Student: The target is the bacterial ribosomal N-acetyltransferase YdaF: MPVPVLETPQLCLYPLVPEDAPAVQALFPQWGIVRFLSDVVPWPYPADGAQRFICDVVQPDVAAGRGWYWSIRHKRQPADLIGVISLHDREDENRGFWIAPPWQRQGLATQACACVTAFWFEVLQKPRLRVYKAIDNVASVKISEHSGMRQIGMTDKRYVSGVLPTQVWEITREEWMQLH

The starting minibinder is: MLTEEDEKEIEELLKKLEEELEGYPFELKIAKMMFADVGDLESAKENYEATKEYIKEYKKKKEKN

Here is the predicted structure of the unmutated complex.
């Protein structure tokens, strides 16, 4: 099933494609972006890291119907990738994202998350969404709190920056629909 | 960093959006979530204007269906 183009008030979300690799390569290898991402992200980031990610992870996941990945673009500059947001059909960690630092703290991550969460529950009809948030990732925790998600537990998780105490947040499809 | 004055203005913008979004509960939920992520008044104003324009187009599209 193809990954659709999605739209928010300020963003366009386009399917992430191999042609995006140079833009991801230019932006992603920054400590402020990667330090709260899973330790499966190699650090230091390889010179071909973005190309390998898109070709070896994104494309197989999309082809298998296990993942959906978008480039995040601002409507003022739609040619410029400013981040990535993704959904994953698995038990935990169903949504992940990053936004380049100059674009952070403008409500853009929230727009992107709400948009793909609507897709997750309304189009894909998934029964629940779980995300992991390092306690020290205050901005990401704030998004989960305001989205109406419930904290269901704590765990330790390996990030690029090390093992950190991590909150597990969940919302069910029923809970999400009731927040309408 | 948001001042108390800024927070009041942001609340006023959200109240205006709530009036625009009467009958659109999903869109209201998104607007509330967006305003939780703004770090300054100017971003909130840009978000408000963009959301208002987006809703106007969305309502127009709904009327044609």
């Amino acid at each position: 099933m193809p990954v659709p183009v999605l739209e928010t008030p300020q963003l366009c979300l386009y399917p992430l494609v191999p042609e995006d690799a140079p833009a991801v390569q230019a932006l992603f290898p920054q400590w402020g972006i990667v330090r709260f991402l899973s330790d499966v992200v190699p650090w230091p980031y390889p010179a071909d890291g973005a190309q390998r990610f898109i070709c070896d992870v994104v494309q197989p996941d999309v082809a298998a119907g296990r993942g959906w990945y978008w480039s995040i673009r601002h409507k003022r500059q739609p040619a410029d990738l400013i981040g990535v947001i993704s959904l994953h059909d698995r038990e935990d960690e169903n949504r992940g994202f990053w936004i380049a630092p100059p674009w952070q703290r403008q409500g853009l991550a929230t727009q992107a998350c709400a948009c793909v969460t609507a897709f997750w529950f309304e189009v894909l009809q998934k029964p629940r969404l779980r995300v992991y948030k390092a306690i020290d990732n205050v901005a990401s925790v704030k998004i989960s709190e305001h989205s109406g998600m419930r904290q269901i537990g704590m765990t330790d998780k390996r990030y690029v920056s090390g093992v950190l105490p991590t909150q597990v947040w969940e919302i069910t499809r029923e809970e999400w629909m009731q927040l309408h | 960093m948001l001042t108390e004055e800024d927070e009041k203005e942001i609340e006023e913008l959200l109240k205006k959006l709530e009036e625009e979004l009467e009958g659109y509960p999903f869109e209201l939920k998104i607007a509330k979530m967006m305003f939780a992520d703004v770090g300054d008044l100017e971003s909130a104003k840009e978000n408000y204007e963009a959301t208002k324009e987006y809703i106007k187009e969305y309502k127009k599209k709904k009327e044609k269906n």

Tutor: All the structures and binding verdicts here come from computed predictions, not measurements.

Student: Binder N47, in helix 3, hydrogen-bonds to target Q10, and nearby A50 packs against target P9 and Q10. What happens to binding with N47Q and A50L?

Tutor: Predicted binding gets weaker, so the starting design remains our baseline. No reliable pose emerges. Both replacements add bulk, which may crowd this patch, but neither can be blamed alone.

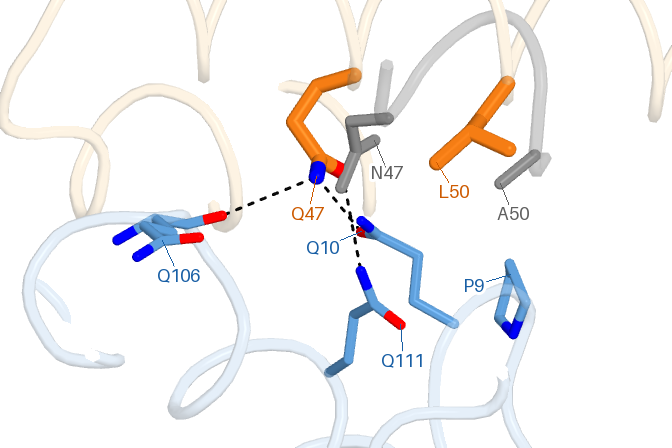
N47Q and A50L near target P9, Q10, Q106 and Q111, with old side chains gray, new ones orange and target residues blue. Only one of the repeated predictions is pictured each time, with dashes for its possible hydrogen bonds; the text goes by what most predictions agree on, which may be fewer bonds.

Student: Does N47V alone, at that same Q10 contact, undermine the baseline?

Tutor: No, it is predicted to build on it, and we keep it. Valine loses the hydrogen bond and only grazes target Q10 and Q106, so the contacts don't explain the gain.

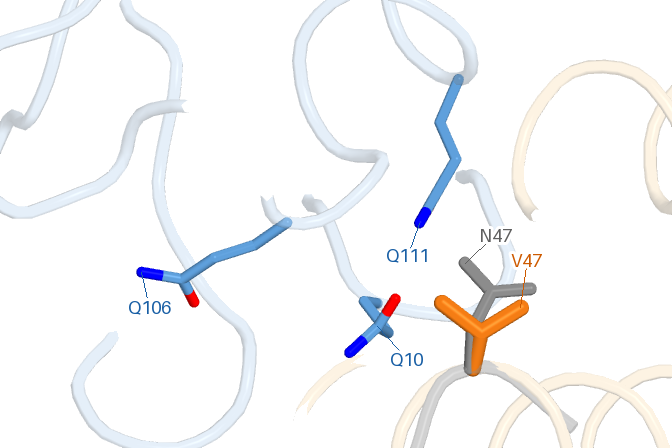
N47V beside target Q10, Q106 and Q111.

Student: In helix 2, binder M33 rests on target T110, H146 and S147, and M34 on T110 and Q111. Is binding preserved with M33L and M34K?

Tutor: No, predicted binding drops sharply, with no trustworthy pose. Burying a charged lysine could be costly, though this round cannot separate the two replacements.

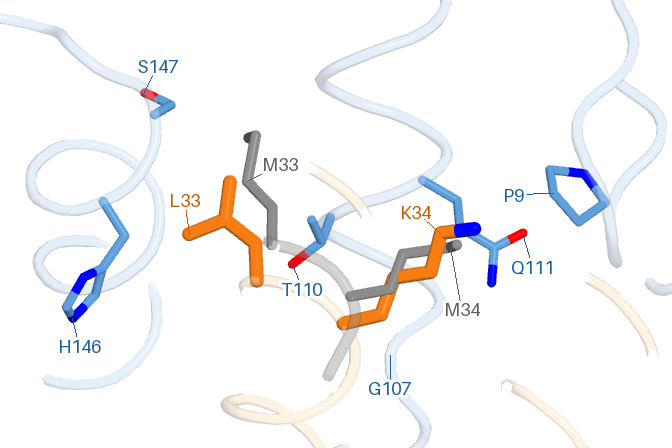
M33L and M34K near target T110, Q111, H146 and S147.

Student: Binder F26, in helix 2, lies against target W176 and H180. Is the F26R variant worse than the baseline?

Tutor: No, it is predicted to be better, and becomes the baseline. Arginine still packs against H180, hydrogen-bonds to its backbone and forms a salt bridge with target E122. Pairing with that acid probably outweighs the lost aromatic packing.

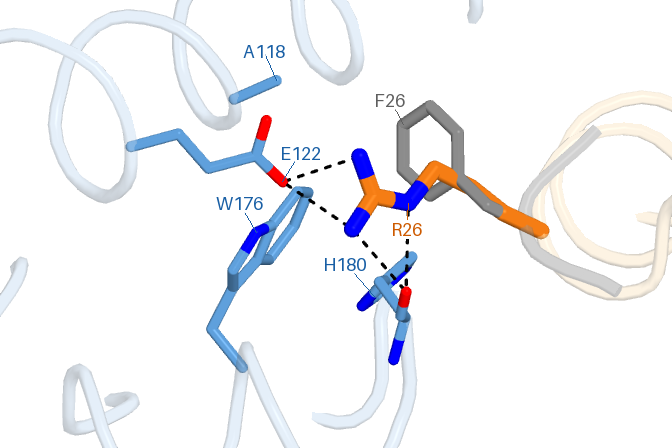
F26R with target E122, W176 and H180.

Student: Binder M34 touches target T110 and Q111, and A36 touches H146. I need something at least as good as the baseline. Do M34A and A36E clear that bar?

Tutor: Yes, they surpass it in the prediction, and both stay. A34 sits against target G107, and E36 adds a hydrogen bond to H146. Binder I30 gains target Q111, while binder D37 loses a hydrogen bond to T110. A closer fit at 34 or the new polar contact could be responsible.

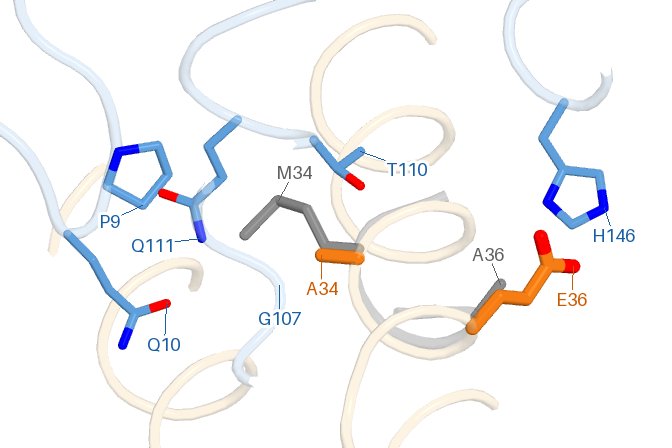
M34A and A36E near target G107, T110, Q111 and H146.

Student: Binder I30 packs against target Q111 and A114, while Y58, in helix 3, has no lasting contact. Do I30L and Y58Q cost us anything?

Tutor: No, modelled binding improves, and both carry forward. L30 nestles against target P9, T110 and Q111, and Q58 stays out of contact. Binder D37 gains hydrogen bonds to T110, although E36 loses its bond to H146. Leucine's shape may seat the helix better, but it isn't tested alone.

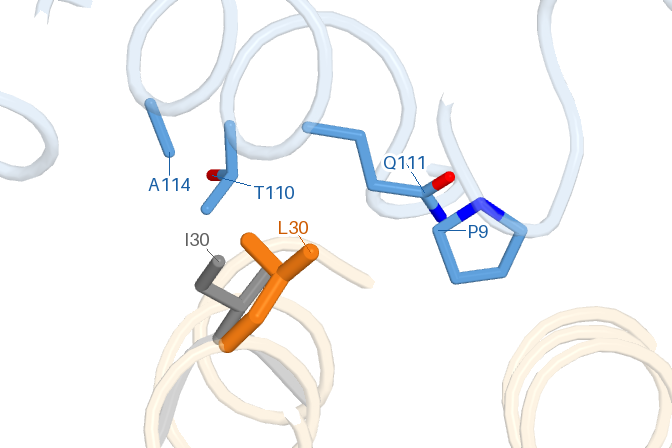
I30L among target P9, T110, Q111 and A114.

Student: Binder L14, in helix 1, has no steady target contact, and M33 now touches target T110 and S147. What happens with L14I and M33L?

Tutor: Predicted binding is roughly unchanged, so the baseline stays. I14 makes no lasting contact, L33 leans on target H146 instead, and binder D37 loses some hold on T110. Leucine seems tolerable at 33, which casts suspicion on M34K in the earlier pair.

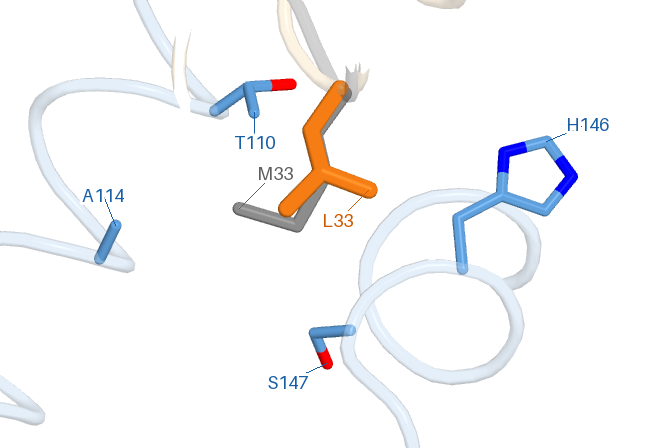
M33L near target T110, H146 and S147.

Student: Binder L30 contacts target P9, T110 and Q111, and E46, in helix 3, forms a salt bridge with target R76. Do L30M and E46Y undermine the baseline?

Tutor: Yes, the prediction is worse, and we drop them. M30 trades T110 for A114, Y46 merely packs against R76, and binder D37 loses its hydrogen bonds to T110. Either the missing charge pair or the altered packing could account for it.

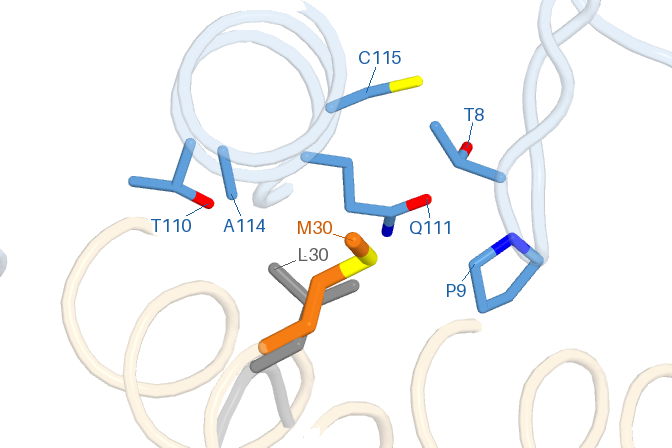
L30M near target P9, T110, Q111 and A114.

Student: Binder V38, in the loop after helix 2, packs against target Q106 and hydrogen-bonds through its backbone to R105. Is binding preserved with V38A?

Tutor: No, it is predicted to fall, so valine stays. Alanine only skims target R105, Q106 and G107. Binder D37 loses its backbone bonds to Q106 and G107, though E36 regains its bond to H146. Valine's packing probably holds the two backbones together.

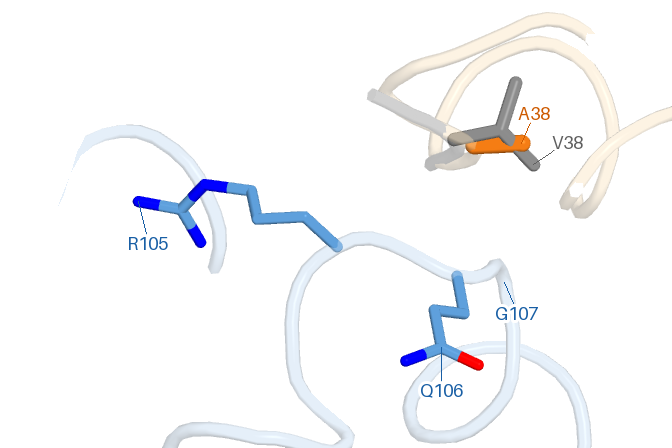
V38A beside target R105, Q106 and G107.

Student: Binder K29, in helix 2, rests on target L179 and H180. Is the K29N variant worse?

Tutor: No, it is computed to be about equivalent, and the baseline stands. Asparagine hydrogen-bonds to H180, while binder L30 and M33 slip off target T110. The gain and losses may cancel.

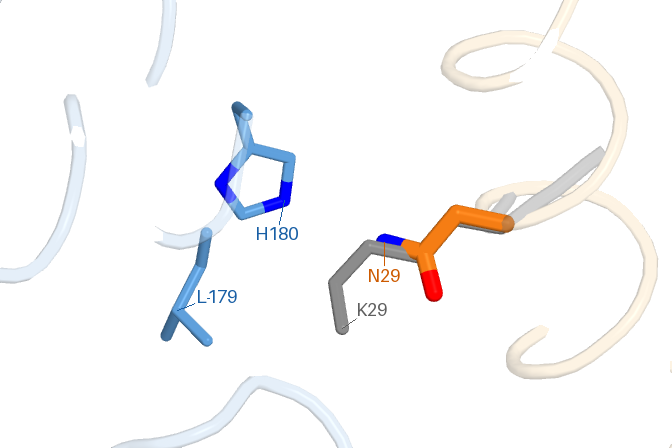
K29N beside target L179 and H180.

Student: Binder E46 pairs with target R76. Does E46D at least match the baseline?

Tutor: Yes, it matches it in the prediction, though we keep E46. Aspartate retains the salt bridge, suggesting that charge matters more than length here.

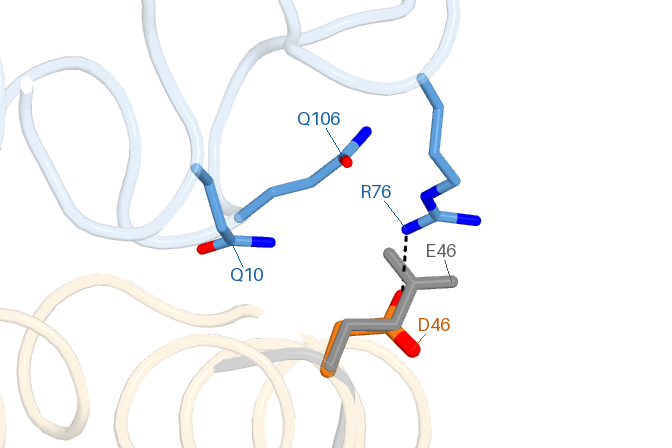
E46D near target Q10, R76 and Q106.

Student: Back at binder V38, against target R105 and Q106, does V38E cost us anything?

Tutor: Yes, a great deal of predicted binding, so it is discarded. Glutamate hardly reaches either residue, and binder D37 loses hydrogen bonds to the backbones of target Q106, G107 and T110. As with alanine, losing valine's compact hydrophobic packing seems to unseat this stretch, despite the positive R105 nearby.

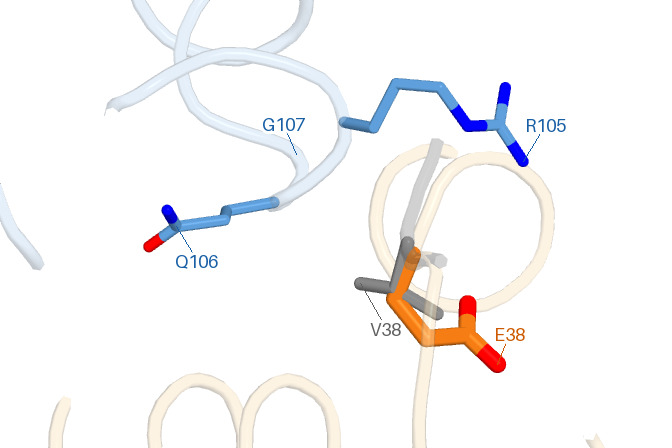
V38E beside target R105, Q106 and G107.

Student: Binder R26 pairs with target E122, and A50 sits against target P9 and Q10. What happens with R26Y and A50L?

Tutor: Predicted binding gets much weaker, and neither is kept. Y26 packs against target H180 without the salt bridge, and L50 shifts to Q10 and R76. Binder D37 exchanges its hydrogen bonds to T110 for one to G107. Lost charge pairing and crowding at 50 are both plausible causes.

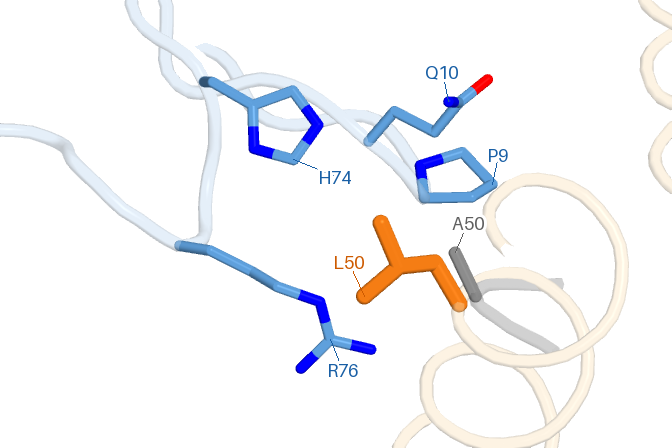
A50L near target P9, Q10, H74 and R76.

Student: Binder G39, in the loop, makes a backbone-to-backbone hydrogen bond with target R105. Does G39D undermine the baseline?

Tutor: No, it keeps pace in the prediction, without displacing it. Aspartate retains that bond and adds packing and a salt bridge with R105. The extra contacts bring no clear benefit, perhaps because water competes for the charges.

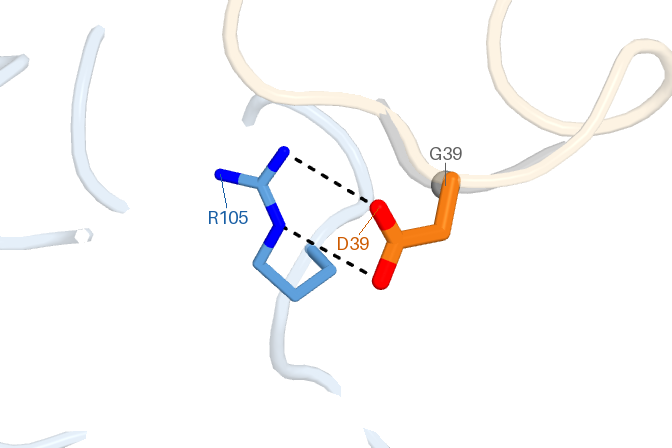
G39D beside target R105.

Student: Binder D37, ending helix 2, hydrogen-bonds to target Q106, G107 and T110, while A50 touches P9 and Q10. Is binding preserved with D37P and A50R?

Tutor: No, predicted binding is greatly reduced, with no dependable pose, and both are dropped. Proline lacks a backbone NH and aspartate's hydrogen-bonding side chain, while arginine is far bulkier than alanine. Either could disrupt the fit.

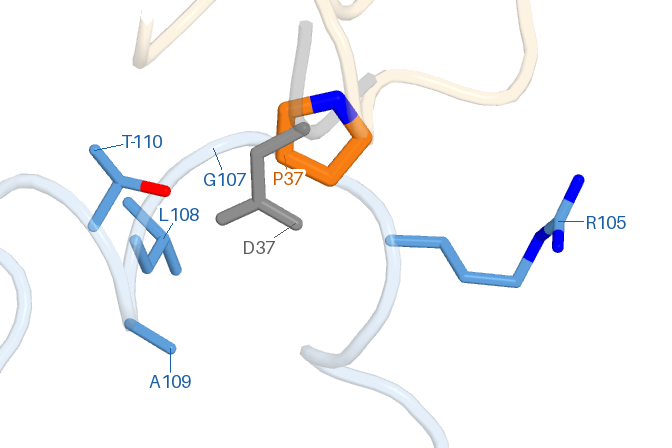
D37P near target R105, G107 and T110.

Student: Binder A34 sits against target G107. Is the A34N variant worse?

Tutor: Yes, it is predicted to be far worse, so alanine stays. Asparagine touches target G107 and Q111, but binder L30 loses P9 and D37 loses part of its grip on T110. New contacts from binder R26 and M33 evidently don't compensate. This spot probably suits a small side chain, and a larger polar one especially poorly.

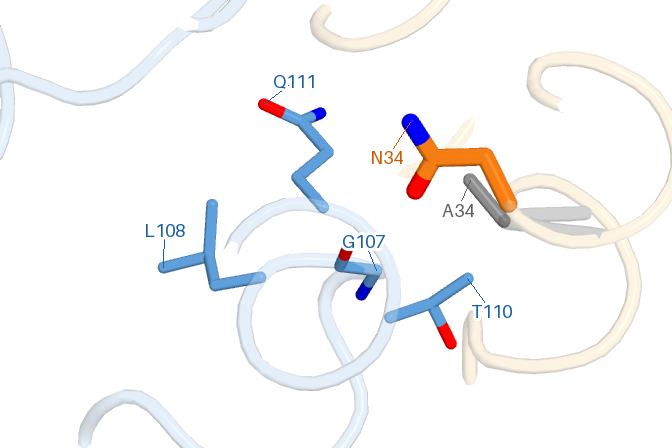
A34N near target G107, T110 and Q111.

Student: Binder K16, in helix 1, makes no sustained target contact. Does K16E hold up against the baseline?

Tutor: Yes, it is modelled as about level, and the baseline is unchanged. E16 also stays clear of the target, which probably explains why reversing the charge matters little, although binder L30 loses touch with target T110.

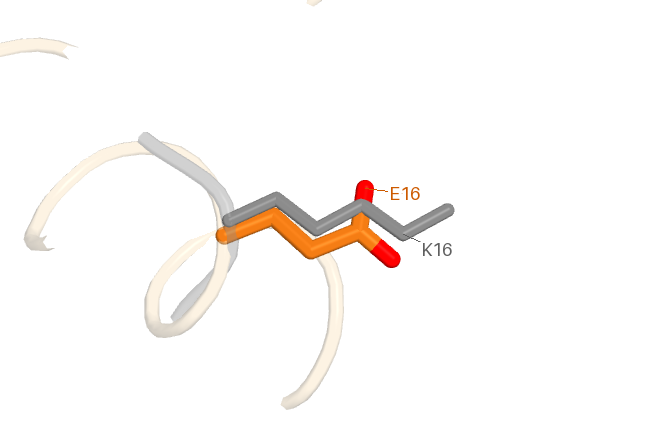
K16E, with no target residue close enough to be drawn.

Student: Binder V47 brushes target Q10, Q106 and Q111, and Y54, also in helix 3, lies along target E7, T8 and P9. Do V47W and Y54W cost us anything?

Tutor: Yes, the predicted loss is large, and neither is kept. W47 only grazes Q10 and Q111, while W54 keeps the same partners. Binder D37 loses its contacts with T110 and gains a hydrogen bond to G107. The added bulk may shift the binder, but we can't tell which tryptophan matters.

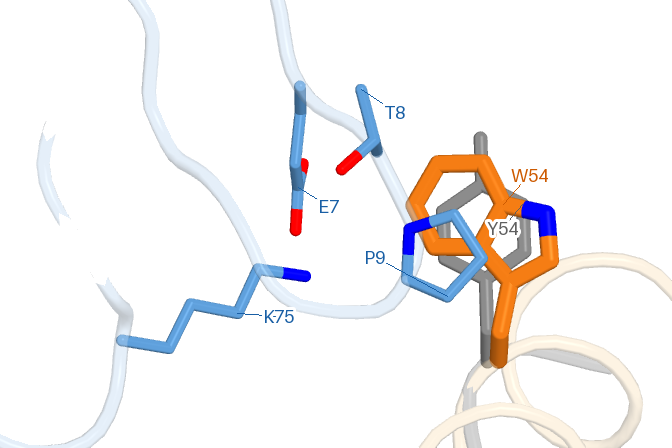
Y54W beside target E7, T8, P9 and K75.

Student: Which design is best overall?

Tutor: The one carrying F26R, I30L, M34A, A36E, N47V and Y58Q. It has a confidently modelled interface and is predicted to bind far better than the start: MLTEEDEKEIEELLKKLEEELEGYPRELKLAKMAFEDVGDLESAKEVYEATKEYIKEQKKKKEKN

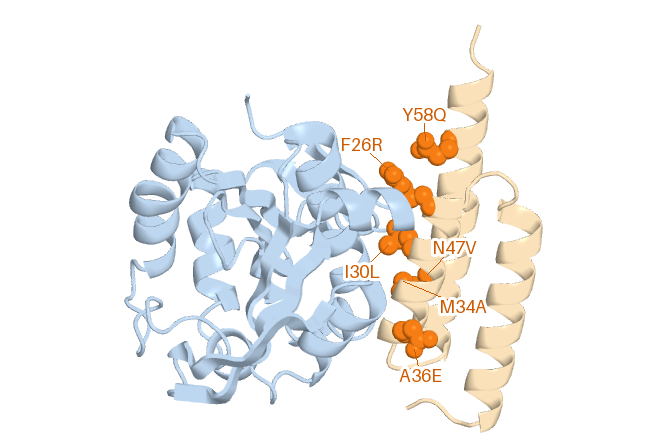
The final complex, with the target pale blue, the binder pale orange and side chains that differ from the start as orange spheres.

Student: So what does this target want from a binder?

Tutor: The predictions favor a close fit of helix 2 and its following loop against target R105 to Q111. On the binder, that means leucine at 30, methionine or leucine at 33, a small alanine at 34, aspartate at 37 to hydrogen-bond with target T110, and valine at 38, apparently supporting the backbone bonds.

Around that core, they favor arginine at binder 26 for target E122, an acid at 46 for target R76, and valine at 47. Binder E36 rests on target H146, and A50 and Y54 cover target E7 to Q10, though their individual contributions are untested. Binder positions 16, 29 and 39 tolerate the replacements tried.

The clearest things to avoid are asparagine at 34 and alanine or glutamate at 38. Lysine at 34, proline at 37 and bulkier residues at 47, 50 or 54 also accompany predicted losses, but only in paired replacements.